# Reading an antibody interface on a DUF732 protein

Target, a DUF732 domain-containing protein from Mycobacterium simiae: MRTLALLGIAALTTISGPLAHADPDGTGDSAFLATVRGAGIAFTDPDQAIASAKTVCELIGAGKPGPELVGDLIRNNPRLTTDQATRFVGISAKYYCPQQLTDTQASAR

Starting antibody Fv: VH: EVKLVESGGGLVQPGGSRKLSCAASGFTFKNRVMAWVRQAPGKGPEWVAFIGVDGSKKYYADTVTGRFTISRENAKNTLYLEMSSLRSEDTAMYYCARYGFDLDLTFGIDYWGQGTSVTVSS VL: DVVMTQTPLSLPVSLGDQASISCRSSQSLVELTDLINLHWYLQKPGQSPKLLIYKVSNRFSGVPDRFSGSGSGTDFTLKISRVEAEDLGVYFCSQYNHGPMTFGGGTKLEIK

Predicted structure:
């Protein structure tokens, strides 16, 4: 597996918009954005954060290794800590490709 | 229960071709990256190919690039490996393998099939 | 590609012995995170590999606590505190911190 390029990932460490605003429909993108903010990850453009999360899911669905994905996030967003980048990958998967998650019992213990 | 059952192996002459199949059950096949991994006698496993969930993204080991094609039929829960220009060094047990990840970012093969043997011999 | 080197190639033991298997990577698996996707598989005679330990030290479901994994950087160890007959077979390490996924050559755990 050759290194896959991370395309289209937005800057995630800059000044965020308003926090705690609920999505009008209470699901999907607004819940994702609230969870990202709750993890201490700032962003200036909500649409770019969502696009980055969908790109993360595309790369997971292509078999990209997790540590490379986290590394690429940090390189493209140098203000992210490794913990923040790691959380962003997990949050992105939870909201945009939860069906791709394996049985956590096999992996989490 | 996750099951991966390979078929289509056998004896083949150098320069020949072979198509392997893998029938998957016990999980939602279309949601998983799938792999072929081979193991030559007495050696460690070698990754051969990955295929993305929709089949559009395919990745190959340098040792097989241009000779092998991975594909999938999500409607049939079936993974394929088309092998051509076979060489003696392609002799191995070929495993269908499921790639997995979890929220703790564990990435790797979590289930292996039973394998199908390919022997390239004159 | 990251080369995974296992030692020893063969490890003869008596039942009840402690066993220790080494896996060394050609590149560090500790760069930016503590995400070390170093896994161990056991391939029992006549069977396909099965996941034993994931991410260095985490036992897969159903794996007894006599198995433990440790290490960081380039050097990783699998230990079996008291070998039982069901533990015999070939142990492989693997890494997926860097594409492509690569495996060690194996360590055969066998009876003296």
């Amino acid at each position: 597996m050759r290194t896959l390029a991370l395309l289209g990932i937005a800057a995630l460490t800059t000044i965020s918009g308003p926090l705690a605003h609920a999505d009008p429909d209470g699901t999907g993108d607004s819940a994702f954005l609230a969870t990202v903010r709750g993890a201490g990850i700032a962003f200036t453009d909500p649409d770019q954060a969502i696009a980055s999360a969908k790109t993360v899911c595309e790369l997971i669905g292509a078999g990209k290794p997790g540590p490379e994905l986290v590394g690429d996030l940090i390189r493209n967003n140098p203000r992210l800590t490794t913990d923040q980048a790691t959380r962003f990958v997990g949050i992105s998967a939870k909201y945009y490709c939860p069906q791709q998650l394996t049985d956590t019992q096999a992996s989490a213990r | 229960e996750v099951k991966l059952v390979e078929s289509g192996g056998g004896l083949v002459q150098p320069g020949g071709s072979r198509k392997l199949s893998c029938a998957a059950s016990g999980f939602t096949f279309k949601n998983r990256v799938m792999a072929w991994v081979r193991q030559a006698p007495g050696k460690g496993p070698e990754w051969v190919a990955f295929i993305g969930v929709d089949g559009s993204k395919k990745y190959y080991a340098d040792t097989v690039t241009g000779r092998f094609t991975i594909s999938r039929e999500n409607a049939k829960n079936t993974l394929y490996l088309e092998m051509s220009s076979l060489r003696s060094e392609d002799t191995a047990m070929y495993y269908c393998a499921r790639y997995g990840f979890d929220l703790d970012l564990t990435f790797g093969i979590d289930y292996w099939g039973q394998g199908t043997s390919v022997t390239v011999s004159s | 590609d990251v080369v995974m080197t296992q030692t020893p190639l063969s490890l003869p033991v008596s039942l009840g012995d402690q066993a220790s298997i080494s896996c060394r990577s050609s590149q560090s698996l500790v760069e930016l995170t503590d995400l070390i996707n170093l896994h161990w598989y056991l391939q029992k005679p006549g069977q396909s590999p099965k996941l034993l330990i994931y991410k260095v030290s985490n036992r897969f479901s159903g794996v007894p606590d006599r198995f433990s994994g440790s290490g960081s950087g380039t050097d990783f160890t699998l230990k079996i505190s008291r070998v039982e007959a069901e533990d015999l077979g070939v142990y492989f390490c693997s890494q997926y911190n860097h594409g492509p996924m690569t495996f060690g050559g194996g360590t055969k755990l066998e009876i003296k």

Numbering is sequential along each chain. Every structure and outcome here is computed, not measured.

The site centres on target residues 60–71, flanked by T82–G90 and Q99–T102. Heavy CDR-H3 lays F101, L103, L105 and F107 against it, while the light chain covers target P65–G71. Each round changes the best design so far, called the template.

## Round 1: heavy Y99H, light N97Y

What happens if a CDR-H3 ring shrinks while CDR-L3 gains one?

Result: The pair is predicted to be harmful. Heavy Y99 rests on target G63, which the smaller histidine only grazes. Light Y97 meets target P67 just as asparagine does, so its bulk finds no new partner.

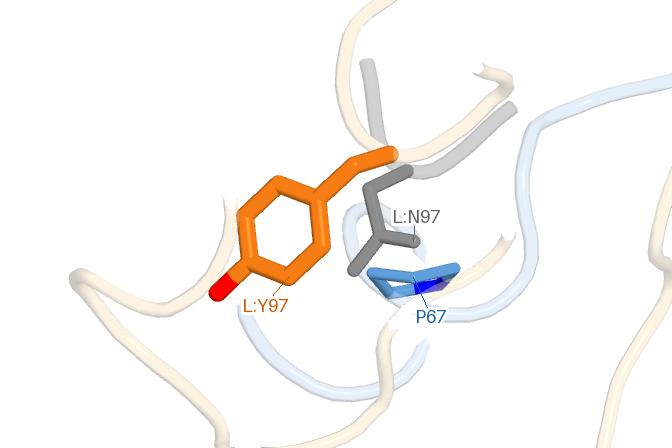
Light N97Y beside target P67, with the old side chain gray, the new one orange and target residues blue. In every panel, a dashed line is a polar contact in that particular model; the text follows the consensus of the predictions, so the two can differ.

## Round 2: heavy G100V/L105G

Can CDR-H3 gain a side chain at one position and lose one at another?

Result: These changes are predicted to be very harmful. No reliable binding arrangement emerges. Glycine removes the side chain that covers target T86 and V89, and valine may restrict the loop's backbone. Either could be responsible.

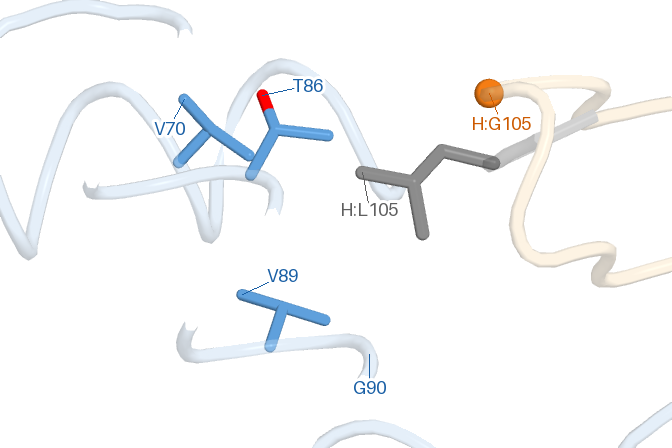
Heavy L105G with target V70, T86, V89 and G90.

## Round 3: heavy N31D/D110G, light N37R/P100G

How does the antibody take altered charges and two new glycines?

Result: The set is predicted to be very harmful. The complex cannot be placed with confidence. Of the original residues, only heavy N31 makes substantial contact, hydrogen bonding to the backbone of target Q99. The glycines may loosen their loops, but no single cause stands out.

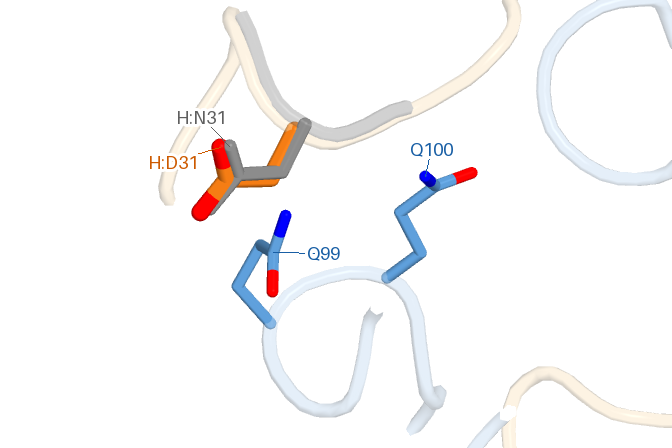
Heavy N31D near target Q99 and Q100, with the variant laid onto the template's pose.

## Round 4: heavy L105M

Does it matter whether this CDR-H3 side chain is branched?

Result: Methionine is predicted to be very helpful, and this design becomes the template. Leucine touches target T86 and V89; methionine keeps V89 and reaches G66 and V70. Its longer, flexible chain probably fits this largely nonpolar patch better. The antibody also shifts, bringing heavy F50 onto target G63 and heavy D104 onto target A93.

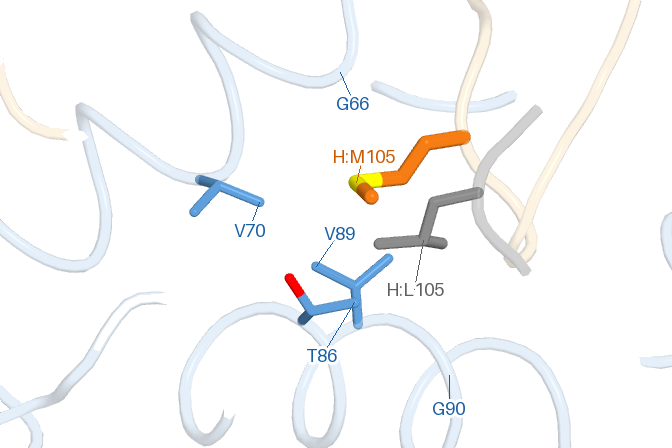
Heavy L105M among target G66, V70, T86, V89 and G90.

## Round 5: heavy F50I/K58T/T106F, light G99L

What comes of changing CDR-H2, CDR-H3 and CDR-L3 together?

Result: The combination is predicted to be helpful and is carried forward. Light L99 adds nonpolar contact with target P65 while keeping glycine's backbone hydrogen bond to E68. Heavy I50 gives up target G63, heavy F106 loses threonine's backbone bond to target G66, and heavy 58 stays out of contact. The pose moves again, so the new leucine is only one possible explanation.

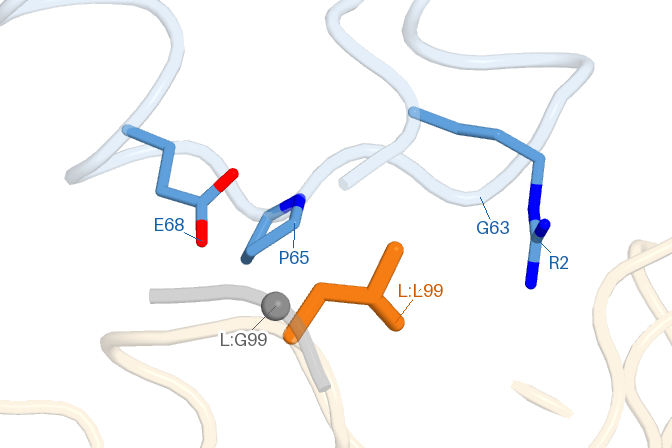
Light G99L with target R2, G63, P65 and E68.

## Round 6: heavy F107S, light F60L

What if two phenylalanines give way to smaller residues?

Result: Together they are predicted to be helpful, giving a new template. Heavy S107 retains target P65 and hydrogen bonds to the backbone of G66, which a phenyl ring cannot do. In CDR-L2, light L60 keeps target T104 and adds A108. Heavy F101 also gains target G66, L69 and V89, perhaps using the space vacated.

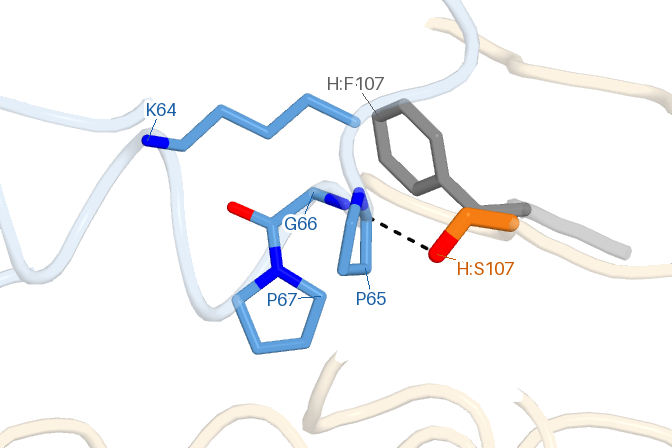
Heavy F107S beside target K64, P65, G66 and P67.

## Round 7: heavy S107F, light T33S/N37F/N97S

How does phenylalanine fare at heavy 107 with three light-chain changes?

Result: This set is predicted to be very harmful. Heavy F107 makes no lasting contact, forfeiting serine's hydrogen bond, and heavy F101 loses target G66 and L69. Light F37 now lies on target G66 and P67, suggesting that the rings compete for room. Light S33 keeps target V70, while light S97 only brushes target P67 and E68.

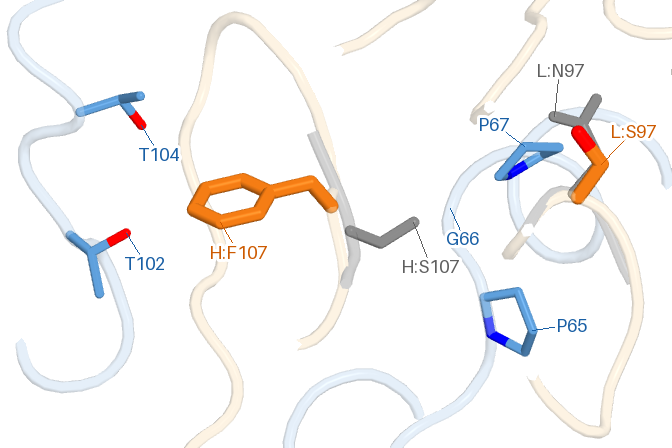
Heavy S107F and light N97S with target P65, G66, P67, T102 and T104.

## Round 8: heavy Y59E/D110T

What does moving a negative charge from CDR-H3 to CDR-H2 do?

Result: The move is predicted to be harmless, with no gain, so the template stays. Heavy E59 loses tyrosine's contact with target L4 and only skims R2, forming no salt bridge. Heavy T110 meets target S107 as aspartate does, suggesting that this contact needs no charge.

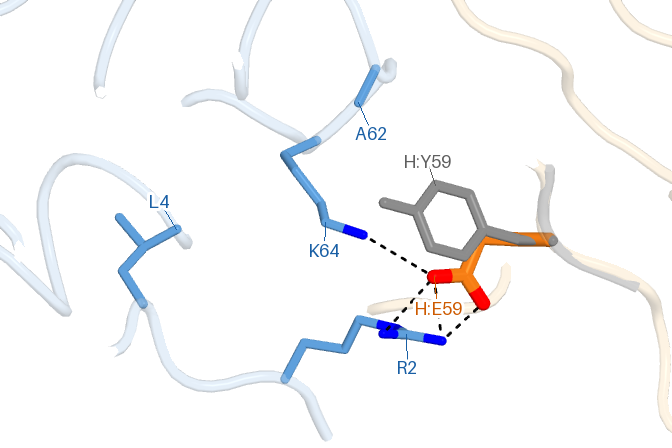
Heavy Y59E near target R2, L4, A62 and K64.

## Round 9: heavy I50F/K57Y/M105L, light H98Y

What if two starting residues return alongside two new tyrosines?

Result: The outcome is predicted to be very harmful. Heavy L105 holds target T86 and V89 but misses V70, and heavy F101 loses target L69. Heavy F50 regains target G63, while neither tyrosine finds a new partner. Round 4 makes the loss of methionine the leading suspect.

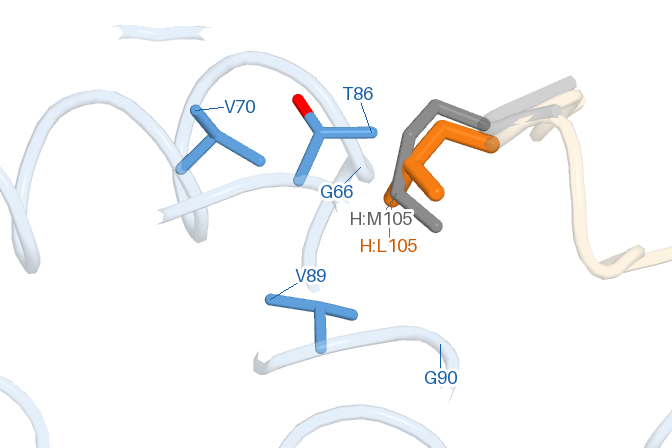
Heavy M105L among target G66, V70, T86, V89 and G90.

## Round 10: light T33Y

Is there room for a large ring in CDR-L1?

Result: Tyrosine is predicted to be harmless, but does not displace the template. Threonine sits on target V70, whereas tyrosine lightly touches T82, D83 and T86. Heavy M105 loses target V70 too, and light L32 loses target G71 and R75. The contacts do not explain why this costs so little.

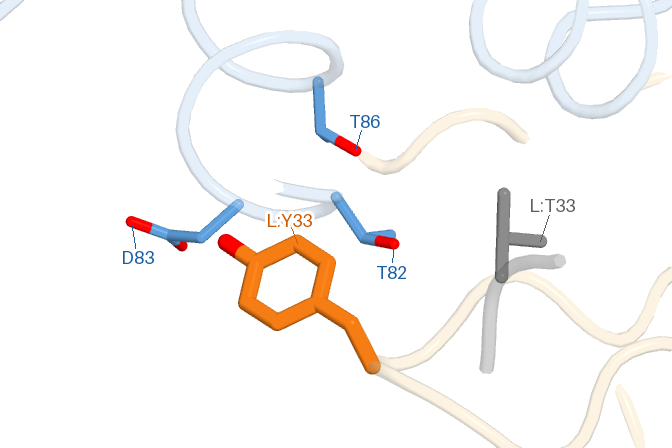
Light T33Y near target T82, D83 and T86, with the template laid onto the new pose.

## Round 11: heavy G52I/R98H/D110G, light S61L

What follows from enlarging two small residues and replacing two charged ones?

Result: These changes are predicted to be harmful. Heavy I52 presses onto target G61 and A62, while heavy V53 loses its backbone bond to G61 and heavy K57 loses A62. Isoleucine may be wedging CDR-H2 away. Heavy H98 and G110 withdraw from target S107, while light L61 preserves the backbone bond to target Q105.

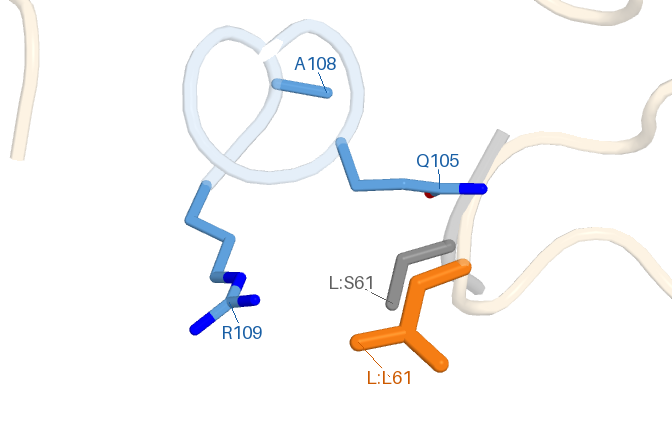
Light S61L with target Q105, A108 and R109.

## Round 12: light H98K/L99Y

How do lysine and tyrosine suit CDR-L3?

Result: Their effect is predicted to be harmless but no better, and the template stands. Light K98, like histidine, only grazes target P65 and E68. Light Y99 loses leucine's contact with P65 but keeps the E68 hydrogen bond, which uses the antibody's backbone.

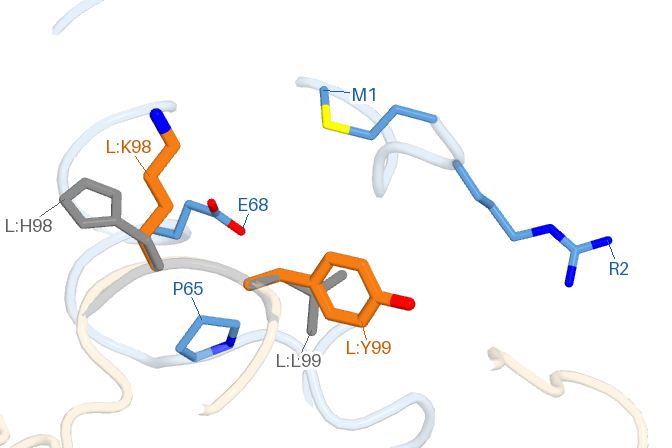
Light L99Y and H98K with target M1, R2, P65 and E68.

## Round 13: heavy N31M/R98S

Do this CDR-H1 amide and CDR-H3 charge matter?

Result: Replacing both is predicted to be harmless, leaving the template in place. Heavy M31 lies against target Q99 as asparagine does. Serine drops only a faint contact with target S107, so there is apparently little to lose.

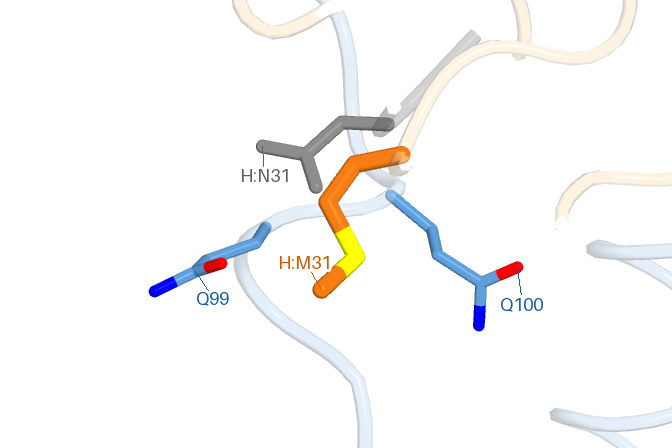
Heavy N31M beside target Q99 and Q100.

## Round 14: light H98Y

What does this tyrosine do alone?

Result: It is predicted to be harmless, without improving on the template. Both rings sit at the fringe of target P65 and E68. This points to the heavy-chain changes as the source of round 9's damage.

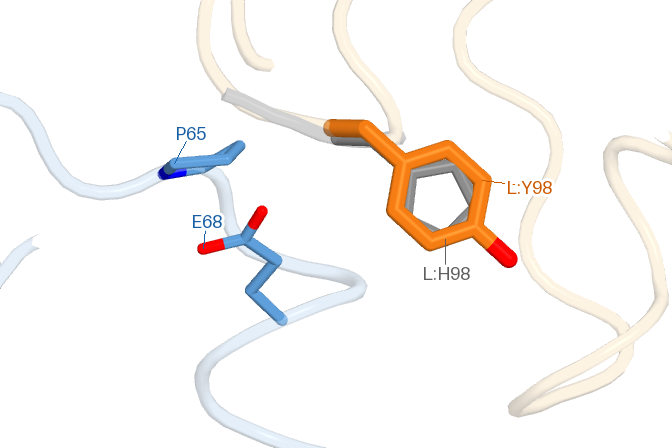
Light H98Y near target P65 and E68.

## Round 15: heavy R32P

Can CDR-H1 take a proline?

Result: Proline is predicted to be harmful. Arginine reaches target T102, whereas proline makes no stable contact and may also distort the loop. Heavy F101 loses target L69, and light Y54 loses its hydrogen bond to target Q105.

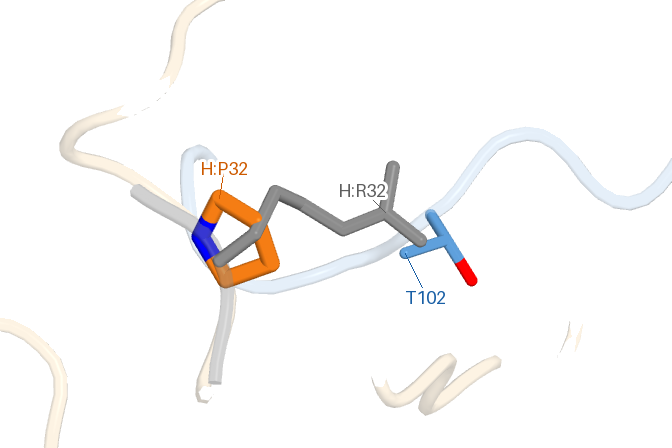
Heavy R32P beside target T102.

## What this target wants

The best design comes from round 6 and carries heavy F50I/K58T/L105M/T106F/F107S and light F60L/G99L. Its predicted binding is much better than the start's, with a confidently modelled interface.

Final sequence: VH: EVKLVESGGGLVQPGGSRKLSCAASGFTFKNRVMAWVRQAPGKGPEWVAIIGVDGSKTYYADTVTGRFTISRENAKNTLYLEMSSLRSEDTAMYYCARYGFDLDMFSGIDYWGQGTSVTVSS VL: DVVMTQTPLSLPVSLGDQASISCRSSQSLVELTDLINLHWYLQKPGQSPKLLIYKVSNRLSGVPDRFSGSGSGTDFTLKISRVEAEDLGVYFCSQYNHLPMTFGGGTKLEIK

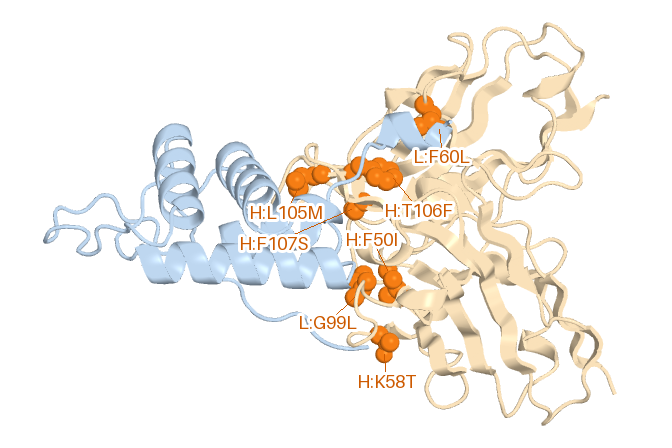
The final complex, with the target pale blue, the antibody pale orange and side chains that differ from the start as orange spheres.

The predictions most clearly favor flexible, nonpolar methionine at heavy 105, against target V70, T86 and V89. Beside it, heavy F101 covers target I60, G66, L69 and V89, and heavy L103 covers target G90, K94 and L101, though neither is varied here.

With less certainty, because they arrive in groups, the predictions favor a small hydrogen-bond donor at heavy 107 facing target G66, and leucines at light 60 and 99. They also support keeping heavy R32, G52 and Y99. Heavy 31 and 59 and light 33 and 98 appear more forgiving.

The predictions argue against proline at heavy 32 and leucine at heavy 105. More tentatively, they disfavor new glycines in CDR-H3 and bulky side chains that crowd target G61 or G66.